# Fitting a nanobody to a bacterial BolA family regulator

A surface that mixes charged side chains, small hydrophobic patches and exposed backbone asks a binder to match charges, bury carbon and replace the hydrogen bonds that water supplied. That was the problem posed by a helix and a neighbouring strand of this bacterial BolA family transcriptional regulator. Nothing was tested at the bench: the structures and all effects on binding were a model's predictions.

Target sequence: MEIKANIIKKLSDTFLPTELKVEDQSHLHANHNEDAKKGGTHFKIFIRSEKFINIKSIDRHRMAMEALSDEFKNGLHAVSFDLKATDD

Starting nanobody: QVQLQESGGGLVQPGGSLRLSCAASGFTSSDYYMYWVRQAPEKGLEWVSTIELDSGDTYYKDSVKGRFTVSRDNAKNTLYLQMNSLKPEDAAQYYCARVGNKGSRNGYRGQGTQVTVSS

Here is the predicted structure of the unmutated complex.
């Protein structure tokens, strides 16, 4: 929850999304490892934002990764991004 | 048809309080992320707070955390933003917004309500 809350806060502040979905998928990577069983390590994220208009896909990904840089330092392991402009 | 109607804005002195309302119709607001956003003159839209679908978890921009509280009354299908300890930098047109959660343009925003903080 703490990492998910920070992800939602950072993405909302940075991108002001018109569409947002943040899904914790850590359970799909849990074995006997307690880190993934606790959640907050693997996310699937969809963003639609005007900030992506006229921005190439690789640059959108860079922007999203930079927005979550603190979270990657604090337990976020992996994110799958789907990043759409409002005109896509 | 989907509508969002904000109300409760007004003129307040620094340190004062206001409670904004956002009446939703045409959809069930607890099925969506709902935002409060604001726009000051000559500035872009700024995210203020979010209330999450189902769980009702809340999130705030750092500059308003501890002063603003977002809530939802499901019986009235209405969102609220309680704004305490208002500062001149909080003056803006405030909007509530529905955030889509599929790959489509399902977001909606009301016409807004004006908050003025006299200094």
């Amino acid at each position: 929850m703490e990492i998910k809350a920070n992800i939602i806060k950072k993405l909302s502040d940075t991108f002001l999304p018109t569409e947002l979905k943040v899904e914790d998928q850590s359970h799909l990577h849990a074995n006997h490892n307690e880190d993934a069983k606790k959640g907050g390590t693997h996310f699937k994220i969809f963003i639609r934002s005007e900030k992506f208009i006229n921005i190439k896909s690789i640059d959108r990904h860079r922007m999203a990764m930079e927005a979550l840089s603190d979270e990657f330092k604090n337990g976020l392991h992996a994110v799958s991004f789907d990043l759409k402009a409002t005109d896509d | 048809q989907v509508q969002l109607q904000e109300s409760g804005g007004g003129l307040v002195q620094p340190g004062g309080s206001l409670r904004l309302s956002c009446a939703a119709s045409g959809f069930t607001s607890s099925d969506y992320y709902m935002y409060w956003v604001r726009q000051a003159p000559e500035k872009g839209l700024e995210w203020v707070s979010t209330i999450e679908l189902d769980s009702g978890d809340t999130y705030y921009k750092d500059s308003v955390k501890g002063r603003f509280t977002v809530s939802r009354d499901n019986a009235k299908n209405t969102l609220y933003l309680q704004m305490n300890s208002l500062k001149p930098e909080d003056a803006a047109q405030y909007y509530c917004a529905r955030v889509g959660n599929k790959g489509s343009r399902n977001g909606y925003r009301g016409q807004g309500t004006q908050v003025t903080v006299s200094s």

Numbering runs sequentially along each chain, not by an antibody scheme, and residues belong to the nanobody unless labelled as the target's.

Along the helix, framework W47 lay against target K9, S12 and D13, while E52, K61 and D62 formed salt bridges with target K4, D13 and K9, respectively. Along the strand, the CDR3 loop made hydrogen bonds through its backbone. A script applied each set of edits to the best design so far, the incumbent, beginning with this one.

## CDR2 and the helix face

The first design combined Y59R in CDR2 with R98K in CDR3, and it scored below the incumbent. Y59 had rested on target A5 and I8, while R98 had grazed target T18. The model could not place the variant reliably. Trading an aromatic ring for a charge beside a hydrophobic patch was a plausible cost, but neither edit was isolated.

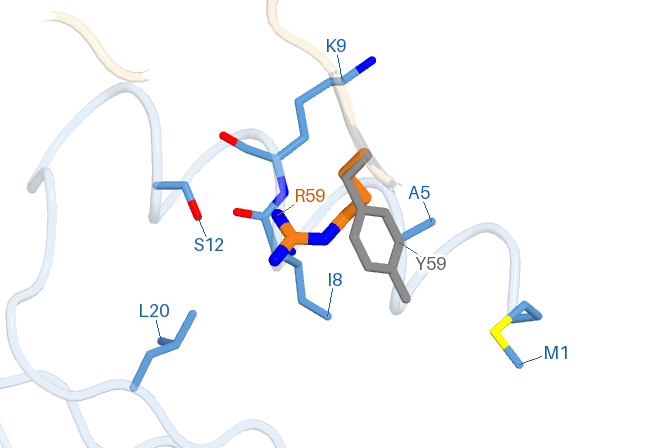
Y59R is laid onto the earlier pose near target A5, I8 and K9, with the old side chain gray, the new one orange and target residues blue. Only one of the repeated predictions is pictured each time, with dashes for its possible hydrogen bonds; the text follows the consensus of the predictions, so the two can differ.

E52R with G103S gave a predicted loss. E52 had paired with target K4, and G103 in CDR3 had only brushed target E19. No dependable pose emerged, though arginine facing lysine would presumably turn attraction into repulsion. The serine may also have contributed.

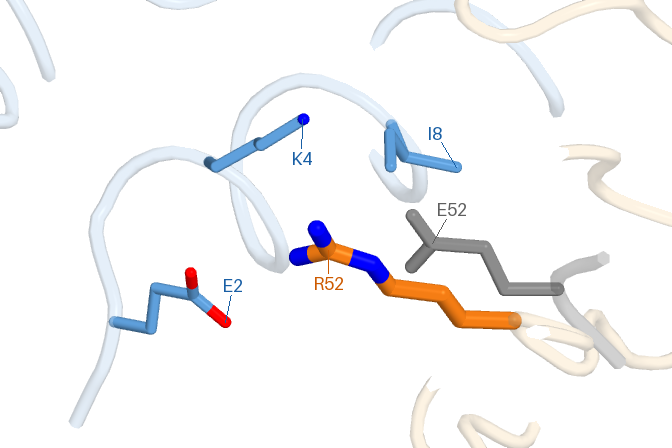
E52R is shown with target E2, K4 and I8.

## CDR3 and its neighbours along the strand

G100K and S104G together left the prediction about level. K100 kept the glycine's backbone hydrogen bonds to the backbone of target T18 and L20 and added packing against target E19. G104 retained a backbone hydrogen bond to that glutamate, and Y33 settled against target L20. The extra contacts brought no clear advantage, so the incumbent stayed.

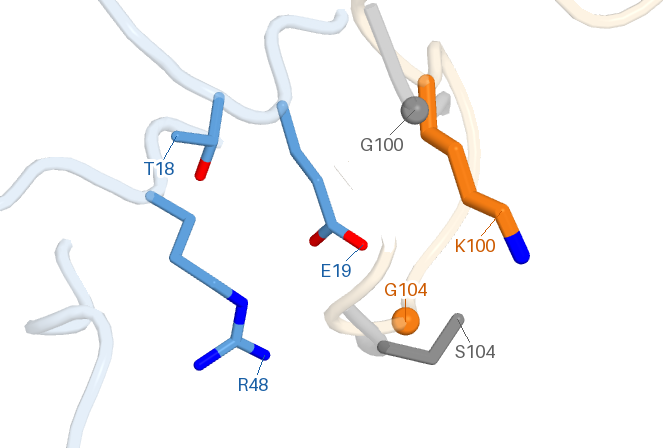
G100K and S104G appear beside target T18, E19 and R48.

With Y35W and G103M, the nanobody was less likely to bind, by the model. Y35 in CDR1 had hydrogen-bonded to target S12 and leaned on target P17, while G103 lay at the fringe of target E19. Both edits added bulk, so crowding was possible, but the new pose was too uncertain to show it.

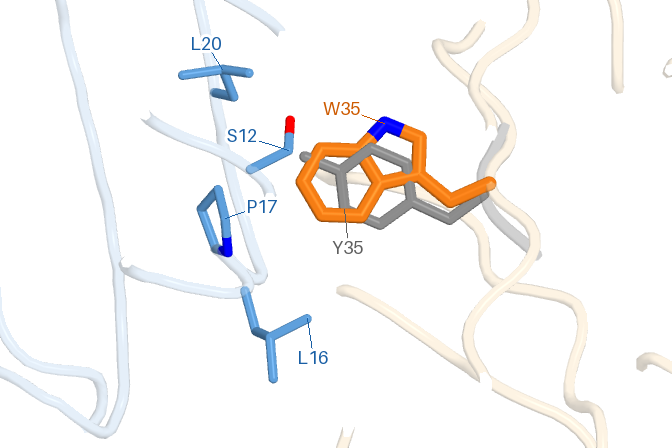
Y35W is drawn among target S12, L16, P17 and L20.

V99H, made alone, scored below the incumbent. Valine had nestled against target E19 and L20, and the histidine design had no trustworthy placement. A larger, polar ring probably suited this spot less well than a branched hydrocarbon, a shape that also favors extended backbone.

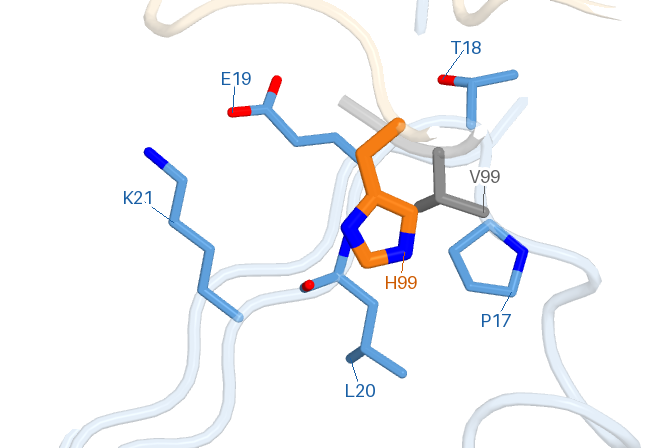
V99H is shown along target P17 through K21.

Pairing T50S in CDR2 with G103L brought a predicted loss. The original residues had made only glancing contact, T50 with target S12 and G103 with target E19. Without a reliable new pose, the contacts could not explain the loss or assign it to either edit.

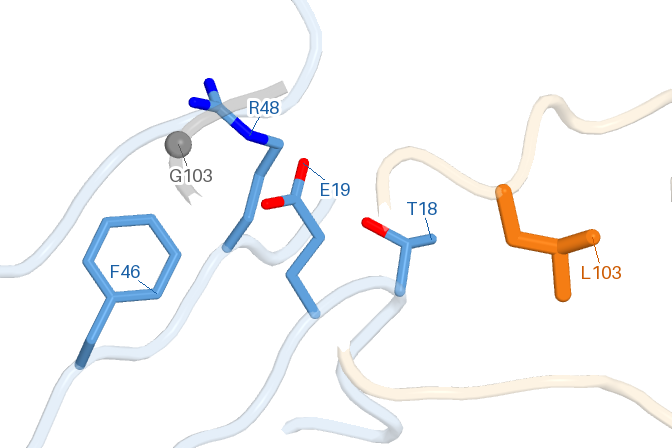
G103L is overlaid on the earlier pose near target E19, F46 and R48.

Y33F in CDR1, together with G100K, scored about the same as the incumbent. Y33 had skimmed target I8, L20 and V22, whereas phenylalanine packed against the first two. K100 again preserved the backbone pairing, and Y35 exchanged its hydrogen bond to target S12 for bonds to the backbone of target L16 and P17. Neither edit was kept.

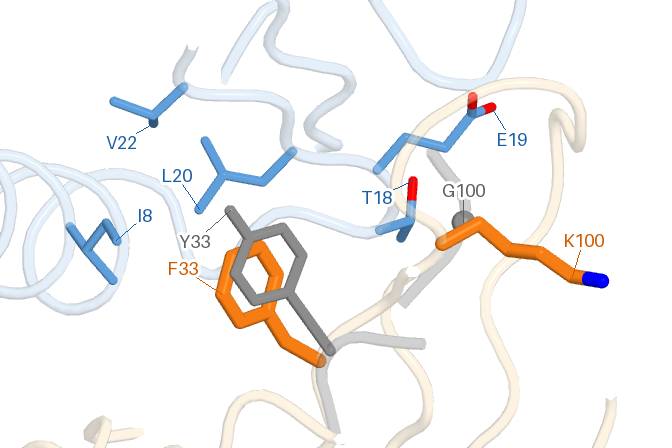
G100K and Y33F appear with target I8, T18, E19, L20 and V22.

N106H made no appreciable difference to the prediction and was set aside. A faint contact with target E19 gave way to an equally faint one with target T18, as might be expected at the rim of an interface.

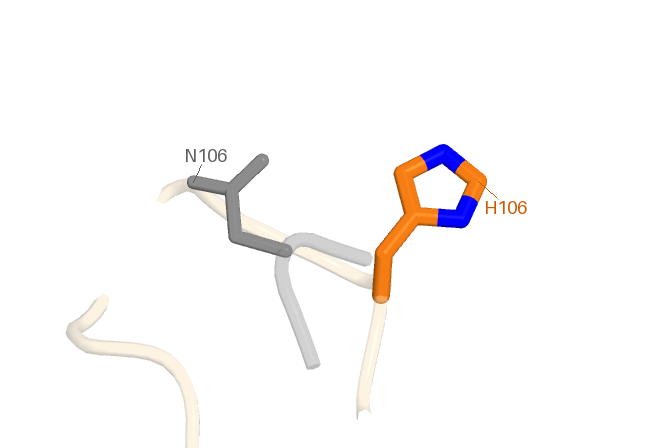
N106H is shown with no target residue close enough to draw.

S104G on its own was also a draw. The backbone hydrogen bond from position 104 to target E19 faded to a light touch, while K102 gained packing on target F46 and a salt bridge with target D82. These changes may have offset each other, and the starting design remained the incumbent.

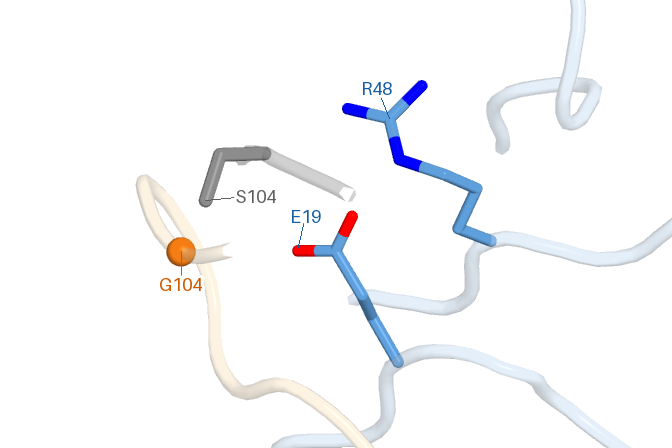
S104G is drawn beside target E19 and R48.

The design carrying T50Y and G100Y scored below the incumbent. Large rings replaced a threonine near target S12 and the glycine paired with target T18 and L20, and the model found no convincing pose. Since lysine had been tolerated at position 100, a strict need for glycine was an unlikely explanation, though either ring might have fitted poorly.

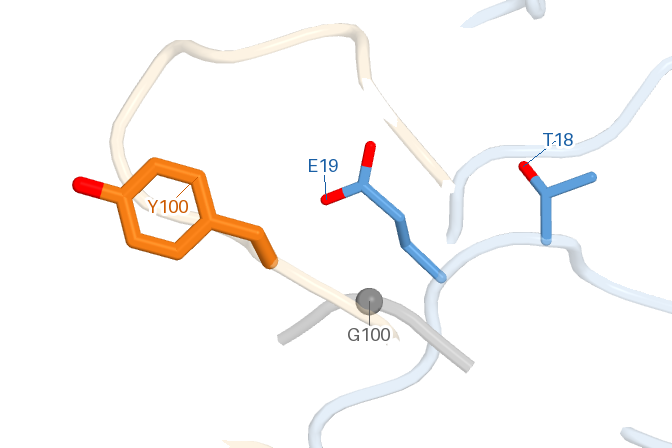
G100Y is shown next to target T18 and E19.

N101K produced a large predicted gain and became the incumbent. Asparagine had lightly touched target L20 and K21, and lysine just reached target E19, while neighbouring K102 came to rest on target F46. These contacts did not explain so large an effect, especially as the same packing had appeared with S104G without a gain.

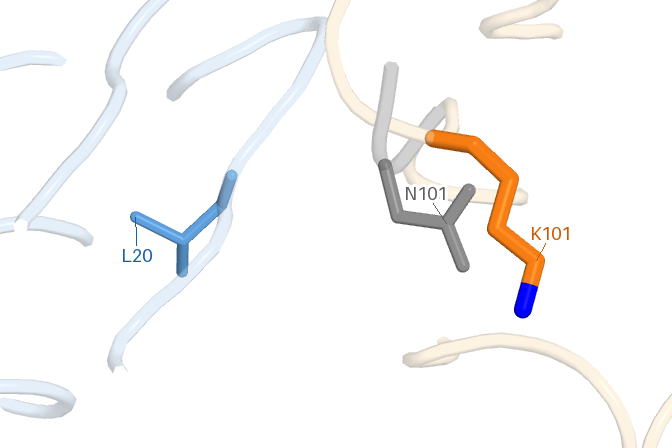
N101K appears with target L20.

Adding V99I and K102P made binding more likely still, by the model, and both edits were carried forward. I99 kept the valine's contacts with target E19 and L20. K102 had sat close to the like charge of target K44, whereas P102 packed against target K21 as well as target F46. D62 also gained packing on target K9. Relief of repulsion, a stiffer loop or the larger isoleucine could each have helped.

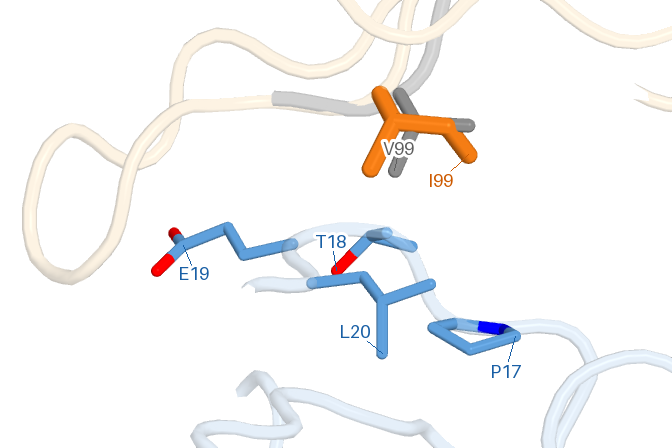
V99I is shown against target P17, T18, E19 and L20.

## CDR2 and the rim of the site

S55G scored below the new incumbent. Neither residue held a lasting contact with the target. Elsewhere, Y32 gained contact with target K21 and Y35 with target L16, while D62 lost its packing on target K9. Glycine may have loosened CDR2, but the contacts gave no clear cause.

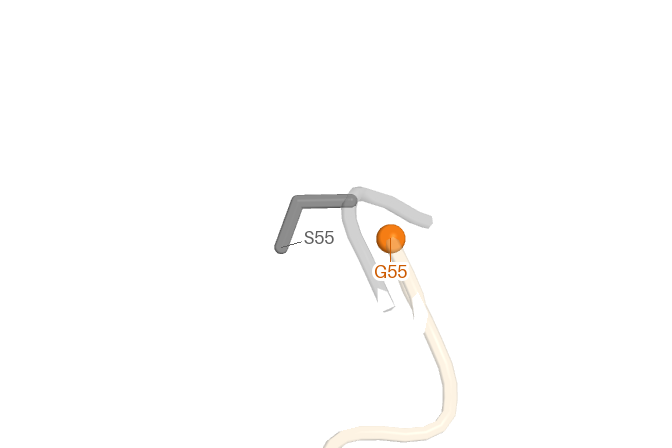
S55G is drawn with no target residue in range.

T50Q caused a large predicted loss. Glutamine formed a hydrogen bond to target S12, which threonine had scarcely reached, so the contacts alone did not account for the result. Perhaps fitting and dehydrating a longer polar side chain cost more than the bond repaid.

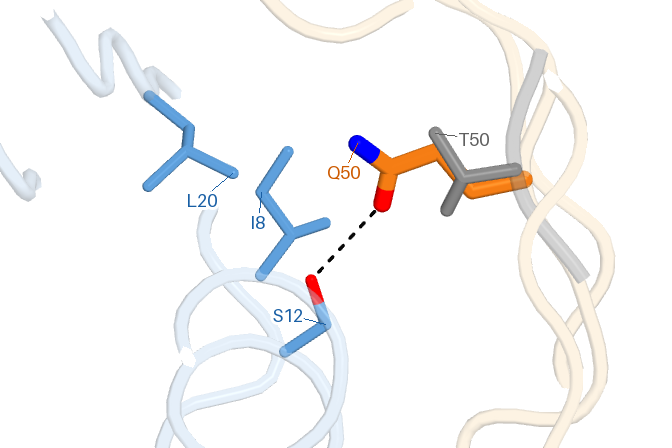
T50Q appears among target I8, S12 and L20.

Y59W left the nanobody less likely to bind, by the model. Tryptophan kept the packing on target A5 and I8, reached target K9 and hydrogen-bonded to the backbone of target A5. Y33 and T50 gained contacts too. However, the salt bridge from E52 to target K4 disappeared, as did the packing of D62 on target K9, suggesting that the larger ring was accommodated at its neighbours' expense.

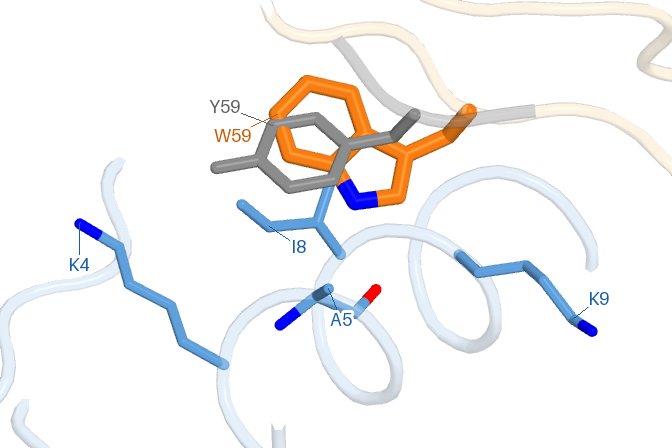
Y59W is shown with target K4, A5, I8 and K9.

S55G returned alongside D57N, for a predicted loss. Neither position engaged the target steadily before or after. Y33 gained contact with target I8 and Y35 with target L16, but E52 lost its salt bridge and D62 its packing. An indirect effect on loop shape seemed possible, and because S55G had lost alone, D57N could not be singled out.

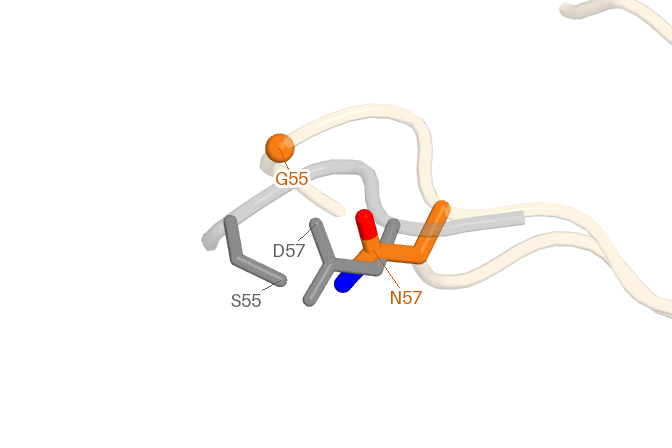
D57N and S55G are shown without any target residue near enough to include.

## CDR1 and CDR3 between helix and strand

I99V with K101T scored level with the incumbent, which was retained. Valine covered target E19 and L20 as isoleucine had, and threonine brushed target E19 as lysine had, while Y35 lost a hydrogen bond to the backbone of target P17. Unless the edits offset each other, the earlier gain at position 101 probably owed more to removing asparagine than to adding positive charge.

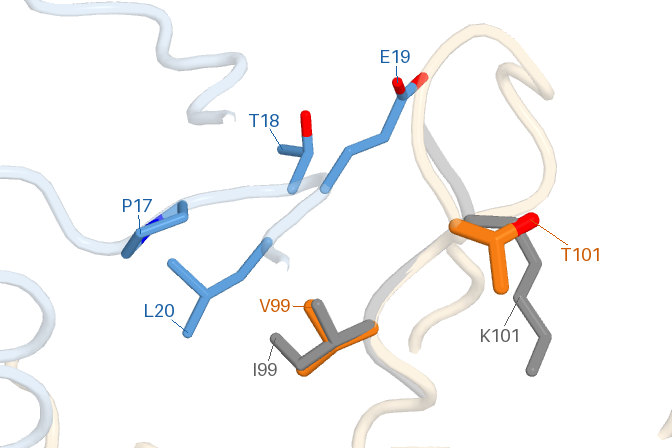
I99V and K101T appear along target P17 through L20.

Y35M and S104A scored above the incumbent and were both adopted. Methionine replaced the tyrosine's hydrogen bond to the backbone of target P17 with packing on target S12 and P17. A104, like serine, only grazed target E19. T50 gained a hydrogen bond to target S12, and D62 lost its packing on target K9. A flexible side chain may have fitted position 35 better than a rigid ring, although alanine could share the credit.

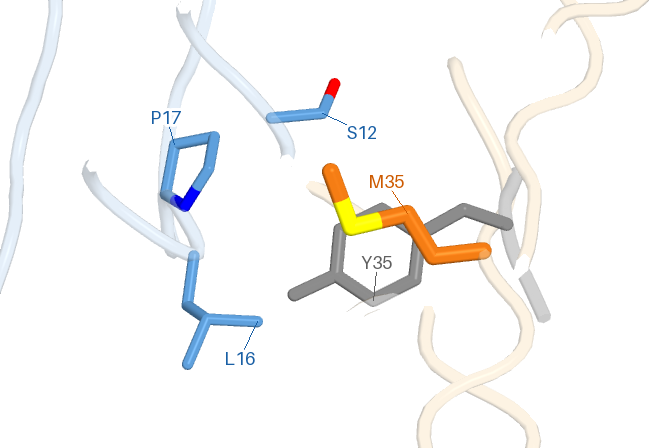
Y35M is drawn with target S12, L16 and P17.

R98Y with G100L scored far below the incumbent. Y98 stayed in marginal contact with target T18, and L100 preserved the backbone pairing. M35 and W47 gained packing on target L16, and I99 on target P17, but E52 lost its salt bridge to target K4 and R105 its hydrogen bond to the backbone of target T86. The nanobody may have shifted away from these polar partners, through either edit or both.

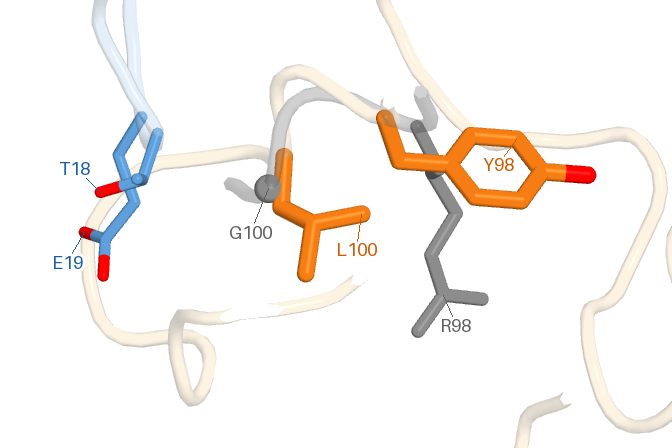
G100L and R98Y are shown beside target T18 and E19.

## The whole interface

The best design overall carried Y35M, V99I, N101K, K102P and S104A. It scored far above the start, and its interface was predicted with confidence.

Final nanobody: QVQLQESGGGLVQPGGSLRLSCAASGFTSSDYYMMWVRQAPEKGLEWVSTIELDSGDTYYKDSVKGRFTVSRDNAKNTLYLQMNSLKPEDAAQYYCARIGKPGARNGYRGQGTQVTVSS

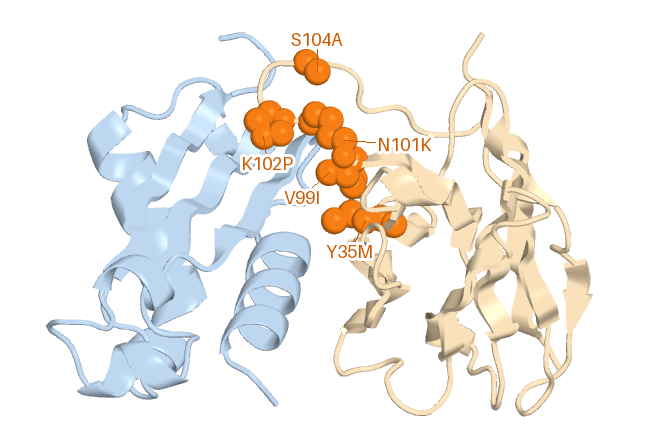
The final complex shows the target in pale blue and the nanobody in pale orange, with side chains that differ from the start as orange spheres.

Along the helix, the predictions favored aromatic packing bordered by complementary charges. W47 covered target K9, S12 and D13, and Y59 covered target A5 and I8. Acidic E52 and D62 met target K4 and K9, and basic K61 met target D13. Between helix and strand, compact T50 hydrogen-bonded to target S12, flexible M35 lay on target S12 and P17, and aromatic Y33 rested on target L20.

Along the strand, they favored backbone pairing from G100 to target T18 and L20, with valine or isoleucine at position 99 and lysine, or apparently threonine, at 101. Uncharged P102 sat against target K21 and F46, and the backbones of G103 and R105 bonded to target E19. R105 also reached the backbone of target T86 and D88, despite lying against the like charge of target R48.

The single edits that the model disfavored were histidine at 99, glutamine at 50, glycine at 55 and tryptophan at 59. Paired edits argued more tentatively against reversing the charge at 52 or enlarging 103. Every design seen to lose the salt bridge from E52 to target K4 was a predicted loss despite gaining packing, so the predictions favored preserving that pairing over simply adding contacts.